# Mutating a minibinder against precorrin-2 dehydrogenase

Our target was precorrin-2 dehydrogenase from Bacillaceae.

Target sequence: MDNLYPVMMKMKGKRVVIVGGGQIALRKAKGLEESGADITIISPNIHKELLQLPNIKWEKKEFEAEDIKEAQLIFAATNIKTVNEYVCQCATESQWINDTSNSENSNFITPAVVRREKFVLSVSTSGASPILAKKIKKELEERYDDHMVEMLEDYERRREKR

Starting binder: MEELLQRIYELLRQAQNDEDDDELVEELEEALEEFVREAGDEVESEEFREYMERRFGDQHEYLYRDLLFVYDEMQ

Here is the predicted structure of the unmutated complex.
């Protein structure tokens, strides 16, 4: 298991390609929905809920290497492992690629997240125990609830009165 | 049992990519619980650990860790 470096990415205007149009692709697109990313779906078929998401471009086709040449983030999110492997082979070393079926082919992963608007906590075991990550996420959700929104708003009000 | 283990392995590989996918991790946990119910104390045997190592290679440690965690929770 590799050492991982946690980051908060600014995604507005970044080009994301999701290869696949099923349930896996839908979950990835939903995770990016409010990020401001420009999301392109490459798939012969598409889940109807994906078409309902804002800021989604669907290219109805099978994957070809040229489809990811301009991408900054890539998800290989089909239910066909050999297609996902081929997507990874086409990615350059300077591109960020996540093979949703096999973490060993990925050069980034996403942690468990607790989000209360601007307040964000993340939990990662670097893939060693997704079950533990989920358990800790739930503990943090209970401890750091929606009062964090009010706390941040209160700090903003105090600063404005100065 | 082998089919269930293969499914657990595949779920683990997916969940390692996205620890925030609650449905996926819950599905993994449920599959692990089902396996423990069927295998019982055999999950703690040296023979089973050796089988896991032969079948899953380096990934057997992560799989076995989650399996034992679930086993302990169910006691």
């Amino acid at each position: 298991m590799d050492n991982l470096y946690p980051v908060m990415m600014k995604m507005k205007g970044k080009r994301v390609v999701i290869v696949g149009g099923g349930q896996i692709a839908l979950r990835k697109a939903k995770g990016l929905e409010e990020s401001g990313a420009d999301i392109t779906i490459i798939s012969p078929n598409i889940h109807k809920e994906l078409l309902q998401l804002p800021n989604i471009k669907w290219e109805k086709k099978e994957f070809e290497a040229e489809d990811i040449k301009e991408a900054q983030l890539i998800f290989a999110a089909t239910n066909i492992k050999t297609v996902n492997e081929y997507v990874c082979q086409c990615a350059t070393e300077s591109q960020w690629i996540n093979d949703t079926s096999n973490s060993e082919n990925s050069n980034f992963i996403t942690p468990a997240v607790v989000r209360r608007e601007k307040f964000v906590l993340s939990v990662s075991t670097s893939g060693a125990s997704p079950i533990l990550a989920k358990k800790i996420k739930k503990e943090l959700e209970e401890r750091y609830d929606d009062h964090m929104v009010e706390m941040l708003e209160d700090y903003e009000r105090r600063r404005e009165k100065r | 049992m082998e089919e269930l283990l293969q499914r657990i392995y595949e779920l683990l590989r997916q969940a390692q990519n996205d620890e925030d996918d609650d449905e996926l991790v819950e599905e993994l946990e449920e599959a692990l619980e089902e396996f423990v119910r069927e295998a019982g104390d055999e999950v703690e045997s040296e023979e089973f650990r050796e089988y896991m190592e032969r079948r899953f290679g380096d990934q057997h440690e992560y799989l076995y860790r989650d399996l034992l965690f679930v086993y302990d929770e169910m006691q």

However plausible they sound, all the structures and binding effects here were computed, not measured.

## 1. A15->G and D20->E

Our first mutant carried A15->G and D20->E, and the predicted verdict was an impaired binder. Without alanine's methyl group, position 15 in helix 1 hardly reached target P130. In the following loop, the longer glutamate gave up aspartate's salt bridge to target K137, while its backbone bonded to target T110 and P111. Either change could have been responsible.

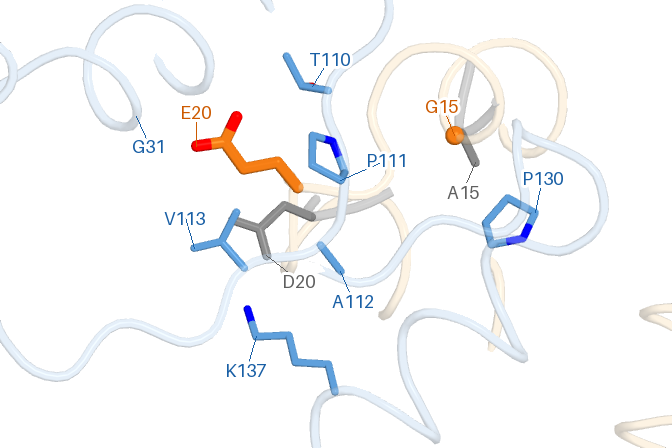
Here are A15->G and D20->E near target T110, P130 and K137, with old side chains gray, new ones orange and target residues blue. Each close-up shows one of several predicted models, with close polar atoms joined by dashes; the description keeps to bonds found in a majority of the models.

## 2. Q14->N and L28->W

Against the parent sequence, Q14->N with L28->W was predicted to bind more weakly. Position 14 only grazed target T100 and S101 either way, and tryptophan in helix 2 leaned on target I131 as leucine had. Binder D66 stopped packing against target S129, but the contacts offered little explanation.

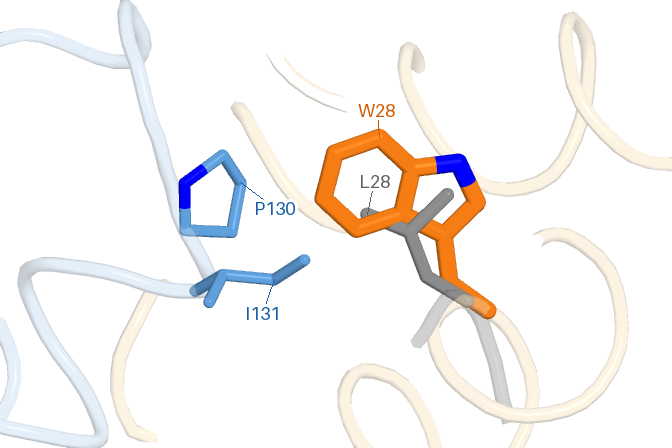
L28->W is shown beside target P130 and I131.

## 3. N17->H and E19->W

N17->H with E19->W was expected to leave the binder far less able to bind. In the loop, E19 had hydrogen-bonded to target S124, T125 and the G127 backbone. Tryptophan, with no carboxylate to accept those bonds, lay against target L4, I109, S126 and G127. Histidine, ending helix 1, traded asparagine's bonds to target N98, D99, S106 and T110 for bonds to S103. So two polar networks went at once.

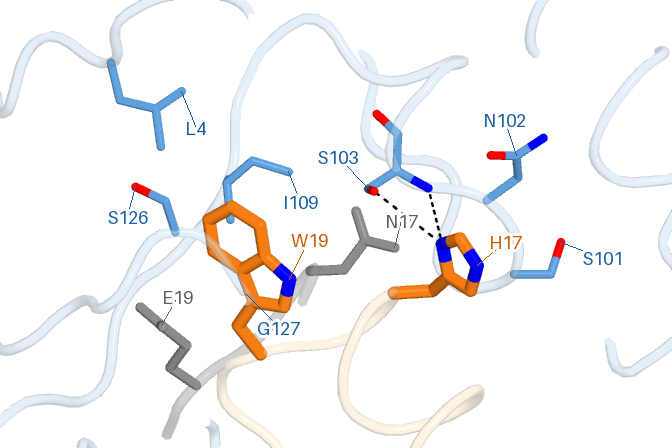
N17->H and E19->W appear with target L4, S103, I109 and G127.

## 4. Q14->D and E19->D

For Q14->D with E19->D, we expected binding far weaker than the parent sequence's. Position 14 stayed peripheral. Aspartate at 19 kept the charge but lost the bonds to target S124, T125 and G127, probably because it was one methylene too short. Binder R13 also let go of target N102 and E104.

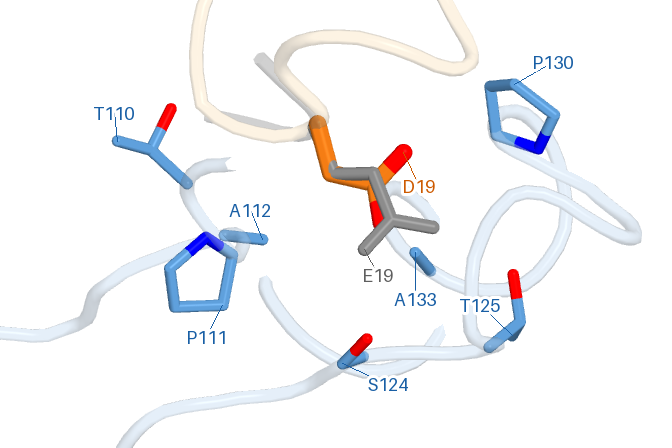
E19->D is shown with target T110, S124 and T125.

## 5. D20->F and V25->Y

With D20->F and V25->Y, predicted affinity fell sharply. Phenylalanine rested against target G31 and V113 but could not replace the salt bridge to K137. On helix 2, tyrosine kept valine's contacts with target P130 and K134 while losing I131, perhaps because its ring fitted that patch poorly.

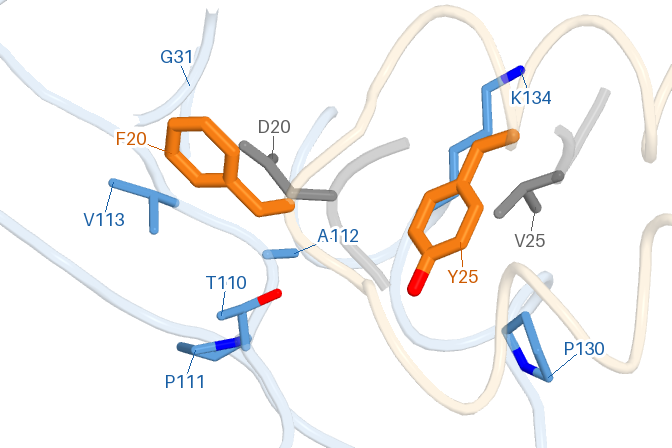
D20->F and V25->Y appear with target G31, V113, P130 and K134.

## 6. N17->M and V70->M

N17->M with V70->M seemed to leave computed affinity about where it was. Methionine at 17 lost the bonds to target D99 and S106, but its backbone held N98 and T110, and new packing against T100 and I109 may have compensated. Position 70, on helix 4, went from brushing target I131 to no lasting contact. Neither mutation was kept.

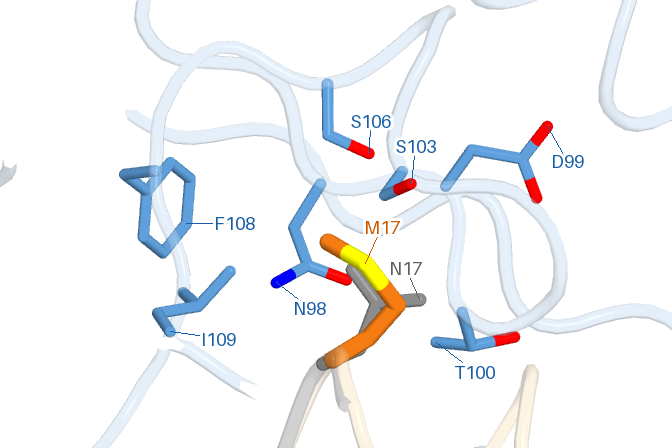
N17->M sits among target N98, T100, S103 and I109.

## 7. D18->E and E19->D

Next came D18->E with E19->D, and the predicted verdict was a badly impaired binder. These neighbors roughly swapped jobs: E18 took over the bonds to target S124, T125 and G127, while D19 inherited the salt bridge to target K28. Binder N17 and D20 both lost contacts, suggesting that the rearrangement came at a price.

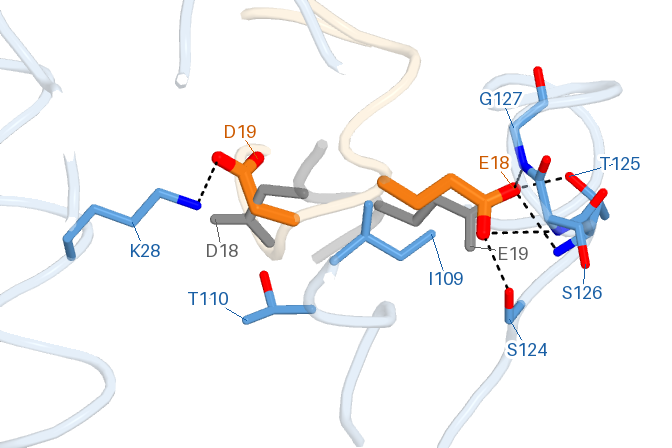
D18->E and E19->D are shown with target K28, S124, T125 and G127.

## 8. D21->Y and D66->V

Compared with the parent sequence, D21->Y with D66->V was modelled as a weaker binder. Tyrosine in the loop still lay against target R27, but without the salt bridge. Valine on helix 4 lost aspartate's hydrogen bond to target S129 and only skimmed I131. New contacts elsewhere, including binder D18 pairing with target R27, apparently fell short of compensating.

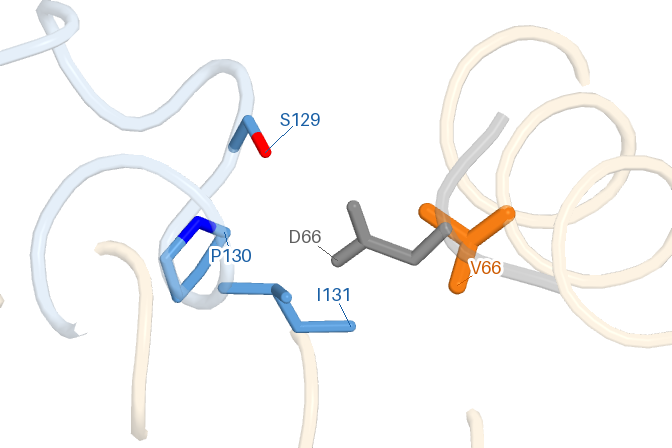
D66->V faces target S129, P130 and I131.

## 9. D22->Q and V25->D

D22->Q with V25->D was predicted to leave the binder less able to hold its target. Both sat in helix 2. Neutral glutamine lost the salt bridge to target K137, and aspartate at 25 touched only target K134, abandoning P130 and I131. A charge plausibly suited that nonpolar surface less well than valine.

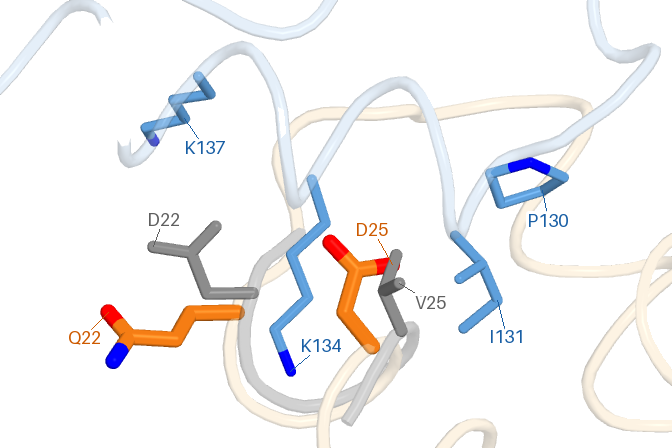
D22->Q and V25->D appear with target P130, I131, K134 and K137.

## 10. N17->S and D18->Q

For N17->S with D18->Q, we expected stronger binding than the parent sequence's. Little serine preserved much of asparagine's network, including bonds to target D99 and S106. Glutamine replaced the salt bridge to target K28 with a hydrogen bond and reached the T100 backbone. Binder D20 then picked up target K28 and T110, the former partners of position 18. That reshuffling may have helped, though neither mutation could be credited alone. This mutant became the parent sequence.

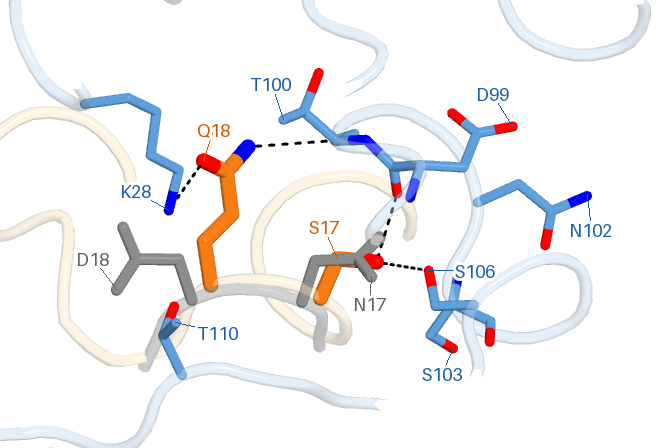
N17->S and D18->Q are shown with target K28, D99, T100 and S106.

## 11. E19->Y and D21->W

With E19->Y and D21->W, predicted affinity dropped far below that of the new parent sequence. Tyrosine packed widely and bonded to target T125, S126 and G127, but lost glutamate's bond to S124. Tryptophan touched target I24 and R27 while forfeiting the salt bridge. Binder S17 and D20 also lost backbone bonds to target T110, so the added packing may have unseated the loop.

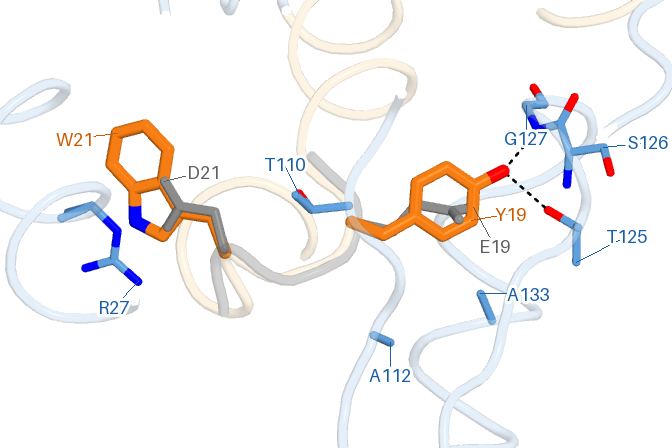
E19->Y and D21->W appear with target R27, T110, T125 and G127.

## 12. E53->K and D66->E

It seemed that E53->K with D66->E left modelled affinity essentially unchanged. Position 53, on helix 3, made no stable target contact with either charge. Glutamate at 66 retained aspartate's contacts with target S129 and I131 and added a bond to the I131 backbone, suggesting room for either acid. The parent sequence stood.

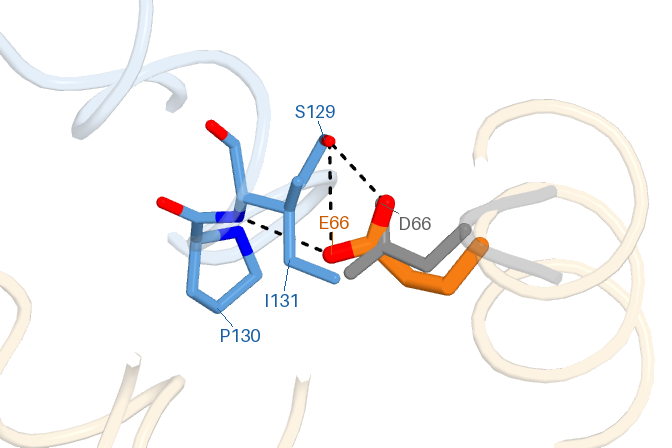
D66->E lies beside target S129, P130 and I131.

## 13. Q16->Y and S17->T

For Q16->Y with S17->T, the computed verdict was a much poorer binder. Tyrosine in helix 1 exchanged glutamine's bond to the target G127 backbone for bonds to target D2 and S126. Threonine kept most of serine's contacts but lost target D99, and binder R65 released target A128. Those losses may have mattered, though they hardly explained so large a drop.

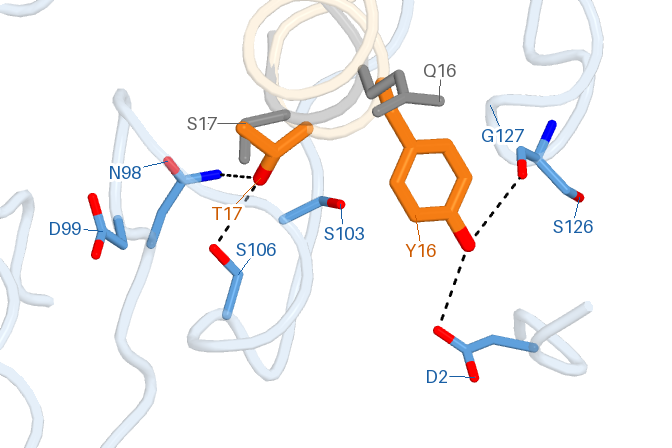
Q16->Y and S17->T are shown with target D2, D99, S126 and G127.

## 14. A15->Q and D66->Y

Set against the parent sequence, A15->Q with D66->Y was predicted to bind far more weakly. Glutamine still met target P130, and tyrosine kept a bond to target S129 while adding A128 and P130. But binder Q16, S17 and L28 lost contacts with target G127, T110 and I131, respectively. Perhaps the extra bulk shifted the binder.

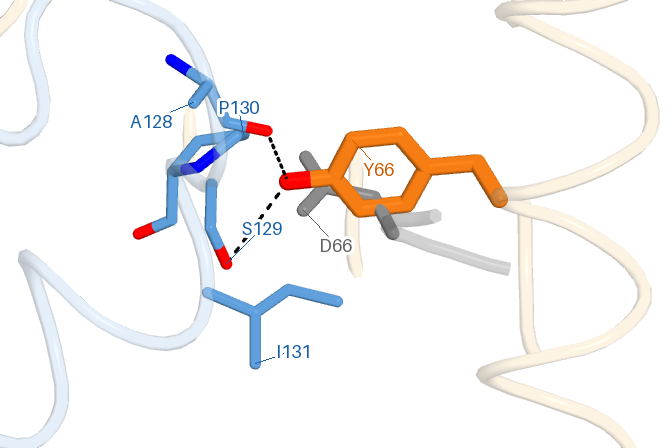
D66->Y appears with target A128, S129, P130 and I131.

## 15. Q14->M and F69->L

Q14->M with F69->L was expected to leave the binder better able to bind. Where glutamine had only grazed the surface, methionine settled against target I24, a natural hydrophobic partner. Leucine on helix 4 kept phenylalanine's contacts with target I131 and L132 but dropped K135, and binder D66 gained a bond to the target I131 backbone. Either mutation could have supplied the gain, and both entered the parent sequence.

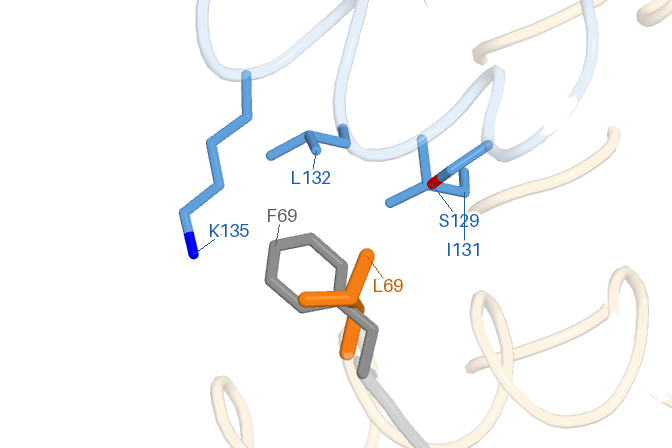
F69->L is shown with target I131, L132 and K135.

## 16. Y62->F and D66->G

For Y62->F with D66->G, we expected weaker binding than that parent sequence's. Phenylalanine on helix 4 lay against target A128 just as tyrosine had. Glycine, however, lost all of aspartate's contacts with target S129 and I131 and may have loosened the helix, making it the likelier cause. Neither was kept.

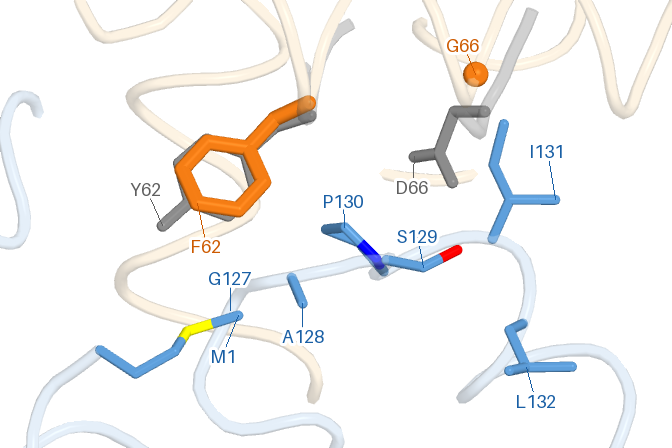
Y62->F and D66->G appear with target A128, S129 and I131.

## What the target wanted

So where did we end up? The best design was mutant 15, which carried Q14->M, N17->S, D18->Q and F69->L and was predicted to bind far better than the start.

Final binder: MEELLQRIYELLRMAQSQEDDDELVEELEEALEEFVREAGDEVESEEFREYMERRFGDQHEYLYRDLLLVYDEMQ

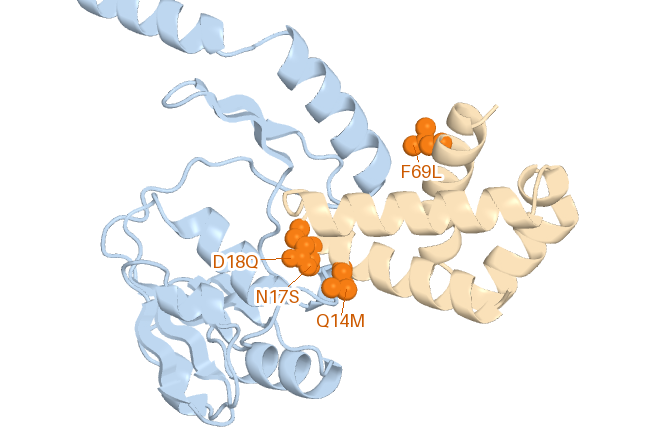
Here is the whole final complex, with the target pale blue, the binder pale orange and side chains that differ from the start as orange spheres.

The predictions favored a polar stretch at the end of helix 1 and through the loop. Above all, they favored glutamate at 19, reaching target S124 and T125: every mutant that shortened it or made it aromatic fared far worse. Around it, they preferred glutamine at 16, serine at 17 together with glutamine at 18, and aspartates at 20, 21 and 22 facing target K28, R27 and K137.

They also favored modest nonpolar side chains, with binder A15, V25, L28 and L69 around target P130, I131 and L132, and binder M14 against target I24. At 66, either acid appeared to suit target S129.

What would they have us avoid? Aromatics in the loop, added bulk around target P130 and I131, a charge at 25, and glycine at helical contact positions. Because the mutations came in pairs, each of those single-position lessons remained an inference.